# Designing a minibinder against the acetyltransferase EpsM

The binder covers a patch of short strands and connecting loops on EpsM, an acetyltransferase from Pseudomonadota. This surface is rich in acidic side chains, interspersed with lysines, exposed backbone and a few nonpolar groups. Nothing here has been tested at the bench: the structures and all effects on binding are computed.

Target sequence, which may be one domain of the protein: MKEIIIIGGGGFAKEVVWLAQDCNRKVRGVLDDNASTHGTDVQGAIVLGSVDSWVDYSLDCEFIIAIGNPRTRKAVSDKMHLLGKPNFATLIHPSVRYSNTVCIGKGSIICAGSILTADIEMGTHNILNLNVTVGHECNFGDFITVAPMAAVSGNVLLDDLVEIGTGATIRQGLNLQKGSMLGMGGVLTKNIPERTIFAGNPAKKLKEIAE

Starting binder: DEVRANLERALAMAADPSVSDKKIQTAARRFLRIYREDGMTAEFSADEIARLRAIYDAYGSRFPTSSEELLGEIVQ

In silico complex, binder last:
């Protein structure tokens, strides 16, 4: 299998290096635009240079974007695509359980302890952090981040760029529209409109996100 | 190839009245993901576009936004 280059040298990158090791995938290094990080160590992987240097590794490596913020991760992906056609890895921790009816798009990261169930289609560049559960017949778009310990019930749609906070729970049959956010510990019983933050138990509209 | 196989599966499911709306949506989304990952170079016959347009009209608003937009571009 090709070696992996991790895009982004922040705290989540440490977890992704460890995840890749548990997947028996060799990490060639990290790319980060902050020049002060170049040559430094991220969980045993060296920061090799700026993100745009990915083109120098394109024939020999697959890439993974280890950036939690959905919009930032999408911006990095878009920037890389301006320079070529990056080949993204999919990293699924060996402890993750899922049926053969689950499909996961390229660039996605599924962390240890997560359980996906049945009849699930997940798009690209999604992050499901530690101990996430996903019920049957869920549909996920692209660039979603689900923080640790969140529970997504069956028949839920998570649109592109959705962010789900640590320990949040989502009732079955709900639709979280593009760019929406459910706060940490939120108990969601109603749909979330586009670019809107809900929080609390029961979760209620907190604010709208500009753009 | 994989794009053709997933397209044919989605169209067959959409034509089968015993297949649930959710399964059709999942199959169509899977086709769209594979098509995008393959570089969006496959070409579709007029019949295939007409059948994809029927899926778009019936289910497009239930897809994630990027999937809805991609299918809309295919069927224009």
């Amino acid at each position: 299998m090709k070696e992996i280059i991790i895009i982004g040298g922040g705290g989540f990158a440490k977890e992704v290096v460890w995840l890749a090791q548990d997947c028996n995938r060799k990490v060639r290094g990290v790319l980060d635009d902050n020049a002060s990080t170049h040559g430094t160590d991220v969980q045993g992987a060296i920061v090799l240079g700026s993100v745009d240097s990915w083109v120098d590794y394109s024939l020999d490596c697959e890439f993974i974007i280890a950036i939690g913020n959905p919009r930032t991760r999408k911006a990095v992906s878009d920037k890389m695509h301006l320079l070529g056609k990056p080949n993204f890895a999919t990293l699924i921790h060996p402890s993750v359980r899922y049926s053969n009816t689950v499909c996961i798009g390229k660039g996605s990261i599924i962390c240890a302890g997560s359980i996906l169930t049945a009849d699930i289609e997940m798009g690209t560049h999604n992050i499901l952090n530690l101990n996430v559960t996903v019920g049957h017949e869920c549909n996920f778009g692209d660039f979603i981040t689900v923080a640790p310990m969140a529970a997504v019930s069956g028949n839920v749609l998570l649109d592109d760029l959705v962010e789900i906070g640590t320990g949040a729970t989502i009732r079955q049959g709900l639709n979280l529209q593009k760019g929406s956010m459910l706060g940490m510990g939120g108990v969601l019983t109603k749909n979330i409109p586009e670019r809107t933050i809900f929080a609390g138990n029961p979760a209620k509209k907190l604010k709208e996100i500009a753009e | 190839d994989e794009v053709r196989a997933n397209l044919e599966r989605a169209l067959a499911m959409a034509a089968d009245p015993s297949v649930s709306d959710k399964k059709i949506q999942t199959a169509a989304r899977r086709f769209l993901r594979i098509y995008r990952e393959d570089g969006m170079t496959a070409e579709f016959s007029a019949d295939e576009i007409a059948r994809l347009r029927a899926i778009y009209d019936a289910y497009g608003s239930r897809f994630p936004t990027s999937s809805e937009e991609l299918l809309g571009e295919i069927v224009q």

The binder has 76 residues, so every residue numbered above 100 here belongs to the target. At the start, binder helix 2 presents Arg29, Arg30 and Arg33 to the target's Glu121, while Arg36 pairs with Asp142 and Glu37 meets Lys106. Further along the binder, Pro64 lies in a loop against Gly141 and Leu157, and Thr65 and Ser66 of helix 4 hydrogen-bond to nearby target aspartates.

Each step applies changes chosen by a script to the incumbent, the best design so far. They carry forward only if the variant becomes the new incumbent.

## Helix 2 and the target's Glu121

Step 1 makes the change R33Y, replacing an arginine that forms a salt bridge with Glu121 and rests on Gly105. Predicted affinity is lower. The tyrosine touches Gly105 and Thr124 and hydrogen-bonds to the Lys106 backbone, but the bridge is gone, Arg30 loses its packing and Glu37 loses its own bond to Lys106. The new contacts apparently cannot repay those costs.

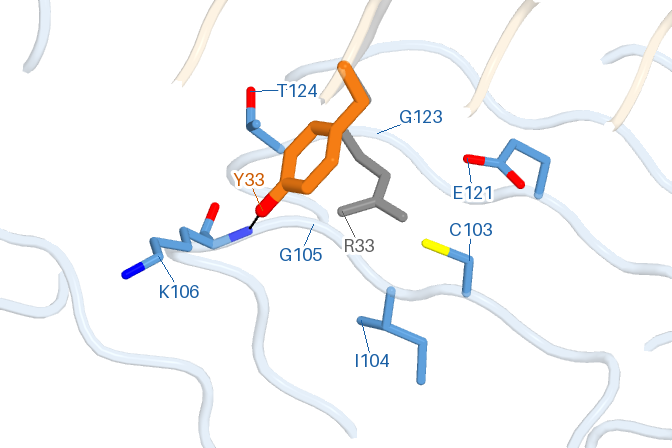
R33Y near Gly105, Lys106, Glu121 and Thr124, with the old side chain in gray, the new one in orange and target residues in blue. These views use one predicted model apiece and draw its polar contacts as dashes; the description keeps to bonds found in a majority of the models.

Step 2, R30M, alters another arginine that bridges to Glu121, this one also lying against Cys103. The result is a predicted loss. Methionine keeps only the Cys103 contact, and although the binder's Lys22 now reaches Glu137, a neutral chain seems a poor substitute for a positive charge beside Glu121.

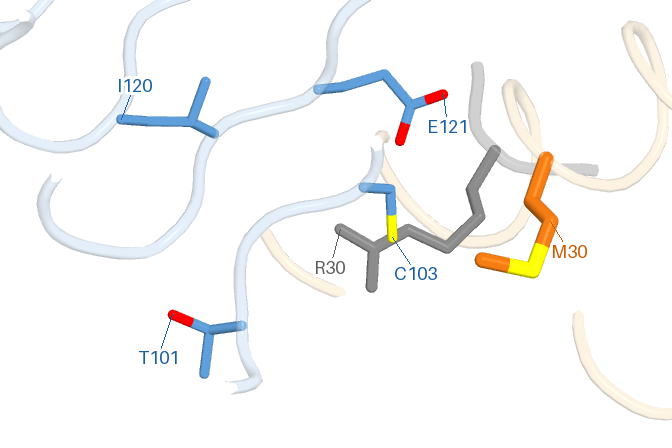
R30M with the target's Thr101, Cys103, Ile120 and Glu121.

In step 3, R33P puts proline in place of the arginine that meets Gly105 and Glu121. A large predicted loss follows, and the binder can no longer be placed reliably on the target. Besides removing the charge, proline lacks the backbone NH that a helix uses for hydrogen bonding, so it probably distorts helix 2.

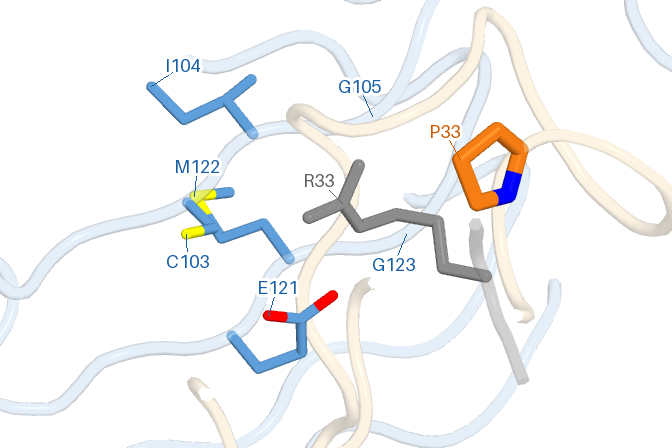
R33P laid onto the incumbent's pose, near the target's Gly105, Glu121 and Gly123.

## Helix 4 and the loop before it

Step 4 is E68R, at a helix 4 glutamate with no lasting target contact. It brings a predicted gain, and the variant becomes the incumbent. Arg68 has no lasting contact either, though Lys22 now settles against Glu137. Contacts at position 68 do not explain the gain; a more positive binder may simply suit this acidic surface.

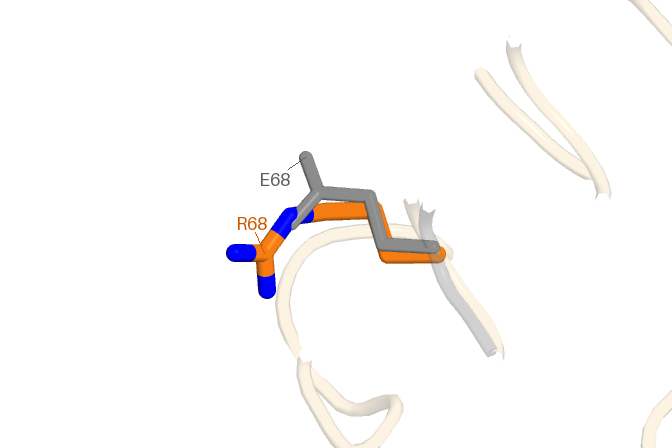
E68R, with no target residue close enough to be drawn.

Step 5, F63V, changes a loop phenylalanine that only grazes Leu157. Predicted affinity falls. Valine makes no persistent contact with the target. So little contact is lost that the cause may lie within the binder, where a short, branched side chain could support the loop less well.

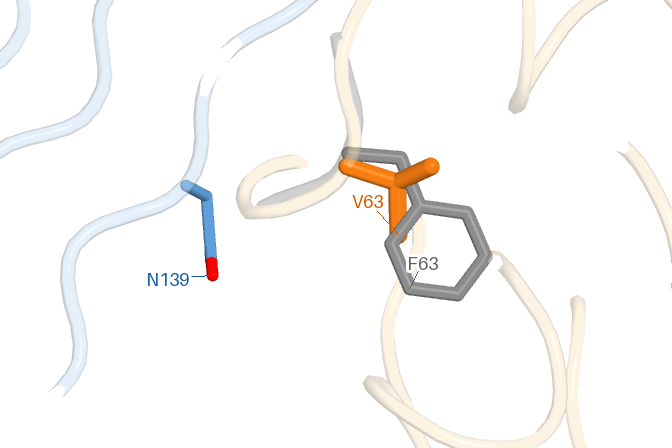
F63V with the target's Asn139.

Step 6 tries P64A at the neighboring proline, which sits against Gly141 and Leu157. Predicted affinity is about the same, and the incumbent keeps Pro64. Alanine leans on Asp159 instead, and Arg29 loses its hydrogen bonds to the backbone of Glu121 and Phe140. This suggests that neither the proline ring nor those bonds are essential.

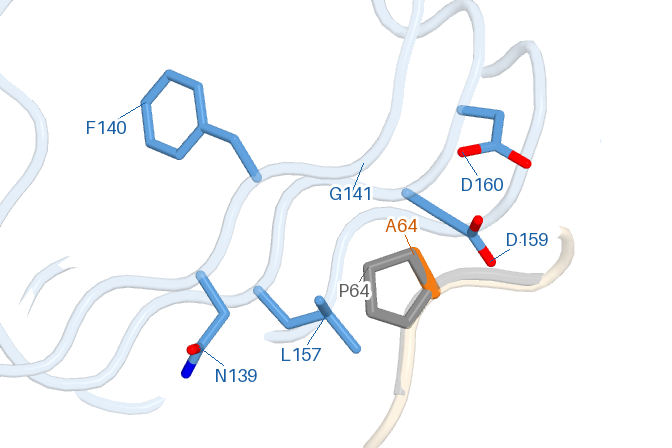
P64A among the target's Gly141, Leu157 and Asp159.

## Across helix 2 and the loop

Step 7 combines R30Q, P64A and T65V. In the incumbent, Arg30 engages Glu121, Cys103 and the Thr101 backbone, Pro64 meets Gly141 and Leu157, and Thr65 hydrogen-bonds to Asp159 and touches Lys178. The predicted loss is large. Gln30 only brushes Cys103 and Glu121, Ala64 rests on Asp159, and Val65 keeps the backbone bond to Asp159 but has no hydroxyl for the side-chain bond. Since P64A alone makes little difference, the polar contacts lost at 30 and 65 are the likelier causes, though their shares are unknown.

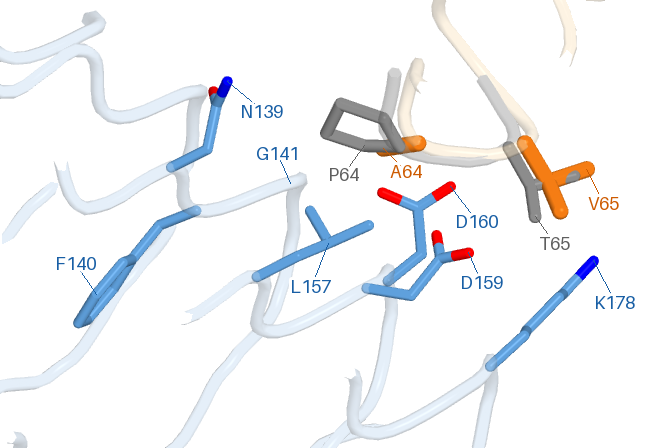
P64A and T65V near the target's Leu157, Asp159 and Lys178.

Step 8 places T26I, R30W and R33W along helix 2, where Thr26 skims Glu121 and the arginines form salt bridges with it. Predicted affinity is much lower. Ile26 contacts Cys103, Asp119 and Glu121, Trp30 lies on Gly105, and Trp33 covers Met122 through Thr124. Taken together, the changes trade charge pairing for nonpolar bulk, which probably leaves the Glu121 carboxylate poorly compensated.

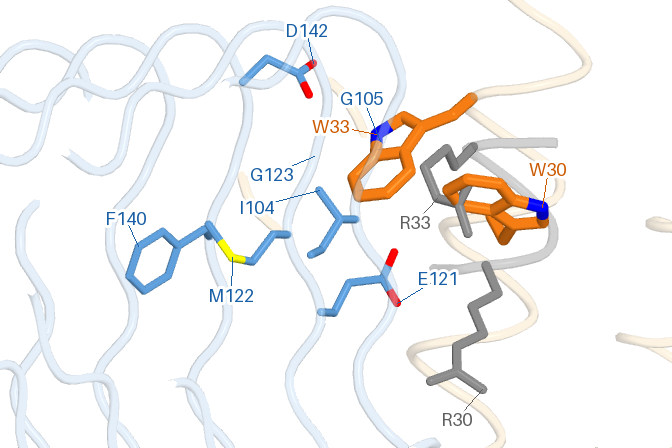
R30W and R33W beside the target's Gly105, Glu121, Met122 and Gly123.

Step 9 brings R30Y, R36F and F63Y. Arg30 pairs with Glu121 and Arg36 with Asp142, while Phe63 just reaches Leu157. This set gives a predicted loss. Tyr30 retains only Cys103, Phe36 finds no stable partner, and Tyr63 remains at the margin of Leu157. The missing salt bridges are a plausible cause, but the step does not isolate any one change.

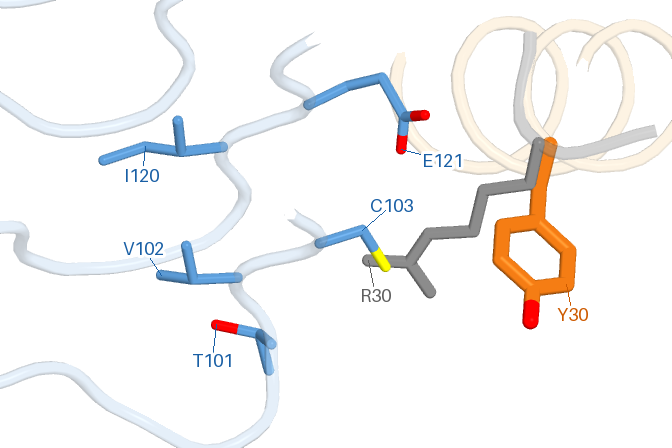
R30Y with the target's Thr101, Cys103 and Glu121.

In step 10 the changes are R62N, P64H and T65N. Arg62 lightly touches Asn139, Asn155, Leu157 and Asn175, Pro64 rests on Gly141 and Leu157, and Thr65 meets Asp159 and Lys178. Predicted affinity drops sharply. Asn62 grazes only Leu157, His64 contacts Gly141 and Asp159, and Asn65 lacks the side-chain bond to Asp159. The bridge from Arg36 to Asp142 also disappears, along with Arg29's bonds to the target backbone, hinting that the altered loop shifts helix 2.

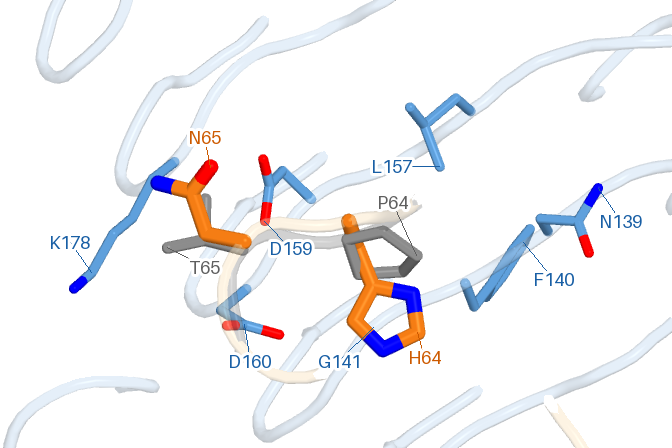
P64H and T65N near the target's Gly141, Asp159 and Lys178.

Step 11 joins R29I, P64L and T65E. Arg29 hydrogen-bonds to Asn139 and the backbone of Glu121 and Phe140, Pro64 lies on Gly141 and Leu157, and Thr65 bonds to Asp159. The outcome is a large predicted loss. No dependable bound arrangement emerges, so contacts cannot explain it. A glutamate near target aspartates and extra bulk at 64 are both possible causes.

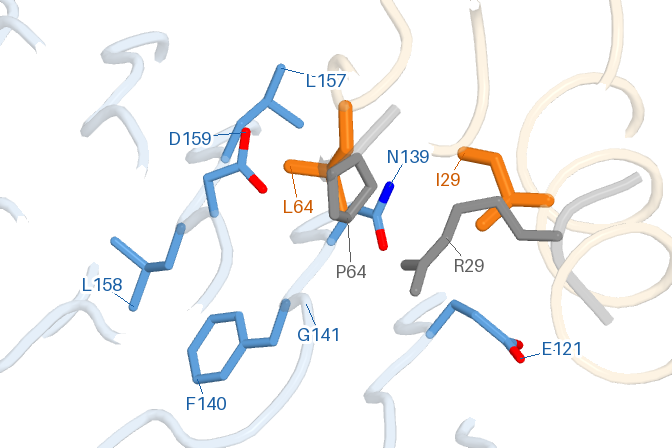
R29I and P64L with the target's Glu121, Asn139, Gly141 and Leu157.

Step 12 makes P64L alone, at the proline touching Gly141 and Leu157. Predicted affinity is far lower. Leucine spreads over Asn139, Phe140, Leu157 and Asp159, while Arg29 lets go of Glu121 and Arg30 loses its bond to Thr101. Given that alanine is tolerated, leucine is probably too large here and pushes the binder out of position.

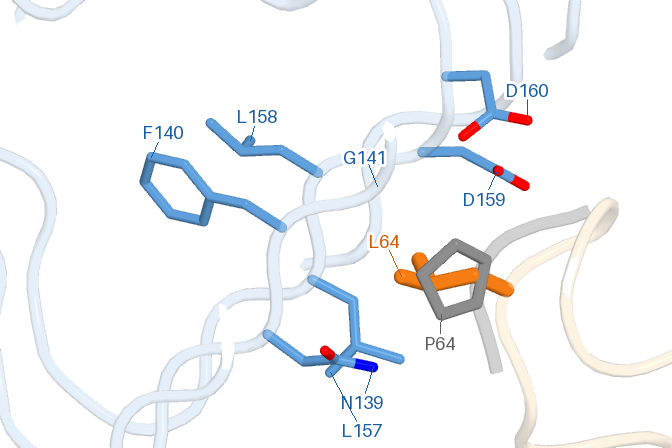
P64L among the target's Asn139, Phe140, Leu157 and Asp159.

Step 13, R29L, replaces the arginine that lies along Glu121 and Asn139 and hydrogen-bonds to Asn139 and nearby target backbone. Predicted affinity is higher, so R29L joins E68R in the incumbent. Leucine keeps the packing without the hydrogen bonds, and Arg30 gains a bond to the Ile120 backbone. Position 29 seems to serve mainly as a packing site, which leucine may fill without the cost of stripping water from a charge.

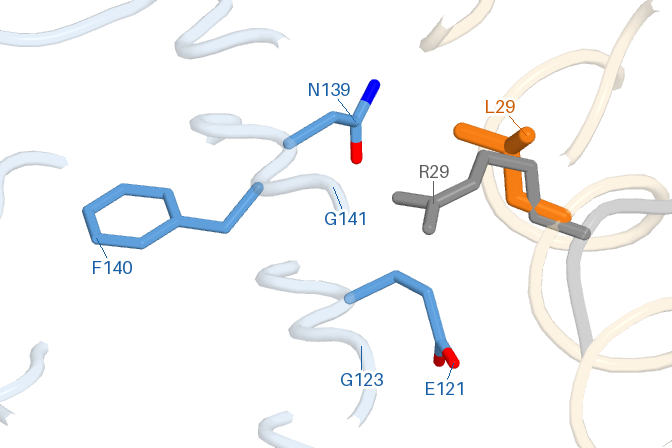
R29L beside the target's Glu121, Asn139 and Phe140.

Step 14 combines R33L, E37Y and F63L. Arg33 bridges to Glu121 and touches Gly105 and Gly123, Glu37 bonds to the Lys106 backbone, and Phe63 brushes Leu157. Together they produce a predicted loss. Leu33 touches Glu121 without pairing its charge, Tyr37 bonds to the backbone of Gly105 and Met122, and Leu63 has no regular contact. Arg30 also loses its Ile120 bond. The lost bridge at 33 echoes step 1, although any of the changes could contribute.

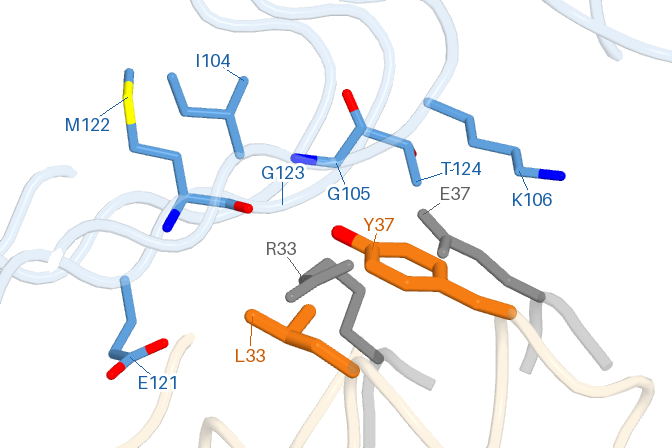
R33L and E37Y near the target's Gly105, Lys106, Glu121 and Met122.

## Helix 3 and the rim near the target's Leu157

Step 15 introduces Y59H, R62Q and F63M. Tyr59, in helix 3, has no sustained target contact, and Arg62 and Phe63 only skim Leu157. There is a predicted gain, and all three changes enter the incumbent. His59 remains off the interface, Gln62 grazes Leu157, and Met63 grazes Leu157 and Asp159. Elsewhere, Thr26 gains a hydrogen bond to Asn139 and Pro64 comes against Asp159. The loop may be seating better, but no single change can take the credit.

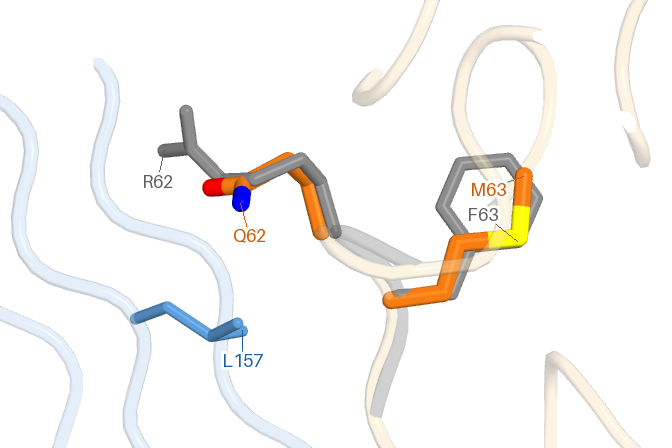
R62Q and F63M with the target's Leu157.

## Around the target's Glu121 and Gly141

Step 16 makes R30Y by itself. Arg30 now bonds to the backbone of Thr101 and Ile120, rests on Cys103 and bridges to Glu121. Predicted affinity goes down. Tyrosine lies against Cys103 and Glu121 but reproduces none of the polar contacts. As with methionine, packing alone appears insufficient at this position.

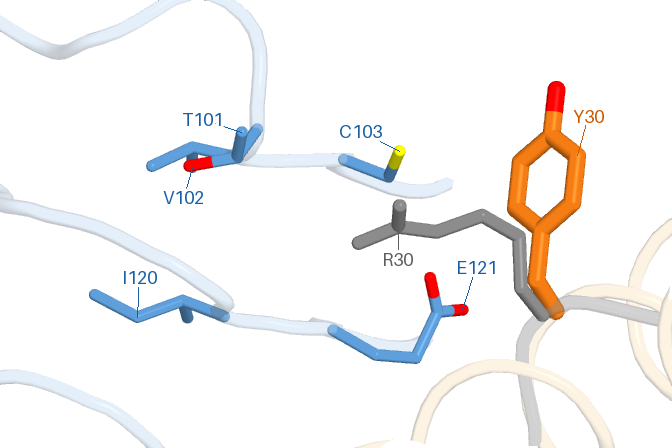
R30Y among the target's Thr101, Cys103, Ile120 and Glu121.

Step 17 is P64E, at the proline nestled against Gly141, Leu157 and Asp159. It causes a large predicted loss. Glutamate still touches Gly141 and Asp159, but gives up Leu157 and brings its negative charge close to Asp160. Repulsion probably adds to the problem of size, and a new salt bridge from the binder's Lys23 to Asp119 does not make up for it.

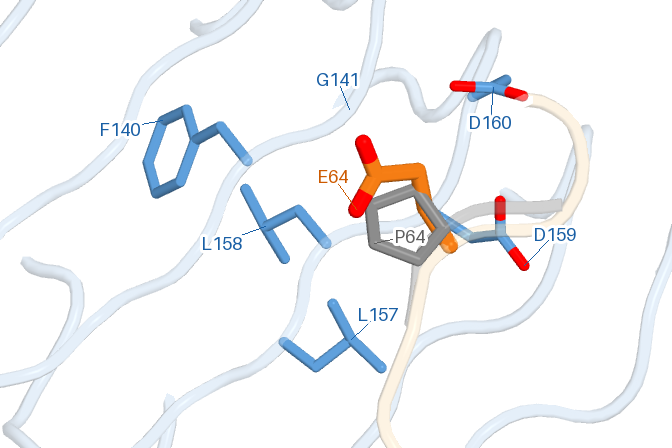
P64E near the target's Gly141, Leu157, Asp159 and Asp160.

Step 18, L29F, changes the leucine lying on Glu121 and Asn139. Predicted affinity is lower than the incumbent's. Phenylalanine keeps those partners and adds Phe140, but Arg30 loses its bonds to the Thr101 and Ile120 backbone, and Arg33 no longer lies snugly against Glu121. The ring likely gains its own contact by crowding these neighbors.

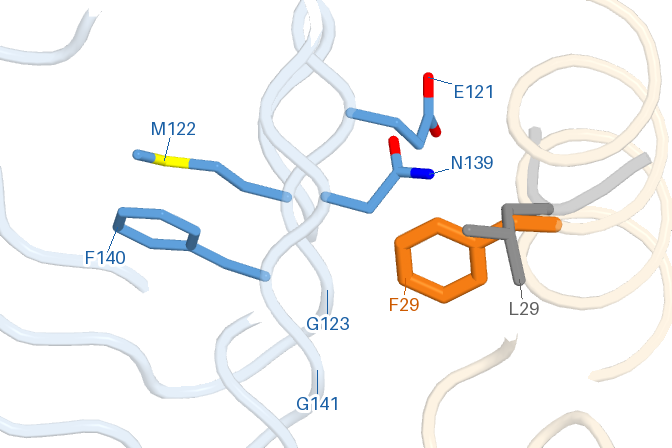
L29F beside the target's Glu121, Asn139 and Phe140.

## The whole interface

The best design is the incumbent from step 15, carrying R29L, Y59H, R62Q, F63M and E68R. Its predicted affinity is much higher than that of the starting binder, and its interface is modelled with confidence.

Final binder: DEVRANLERALAMAADPSVSDKKIQTAALRFLRIYREDGMTAEFSADEIARLRAIYDAHGSQMPTSSRELLGEIVQ

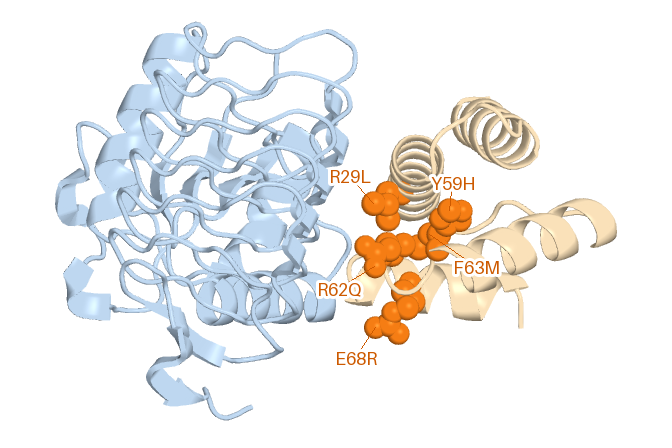
The final complex, with the target in pale blue, the binder in pale orange and the side chains that differ from the start as orange spheres.

On this face of EpsM, the predictions favor positive charge directed at the target's Glu121. Binder positions 30 and 33 do best with arginine, which pairs with the carboxylate and, at 30, also bonds to exposed backbone. Every variant that replaces either arginine shows a predicted loss. Position 29 instead favors a medium-sized nonpolar side chain, with leucine ahead of both arginine and phenylalanine.

At the other patch, the predictions favor a compact residue at 64, proline or alanine, followed by Thr65 and Ser66 as hydrogen-bond donors to the target's aspartates. Arg36 against Asp142 and Glu37 against Lys106 are also retained. Support for these polar positions is weaker, since 36, 37 and 65 change only in combinations and 66 is never varied. At the margins, arginine is favored over glutamate at 68, and His59, Gln62 and Met63 are favored as a set.

The predictions argue against proline within helix 2, neutral replacements for the arginines at 30 and 33, valine at 63, and bulky or acidic side chains at 64. They also disfavor a larger side chain that touches more of the target at the expense of its neighbors' polar contacts.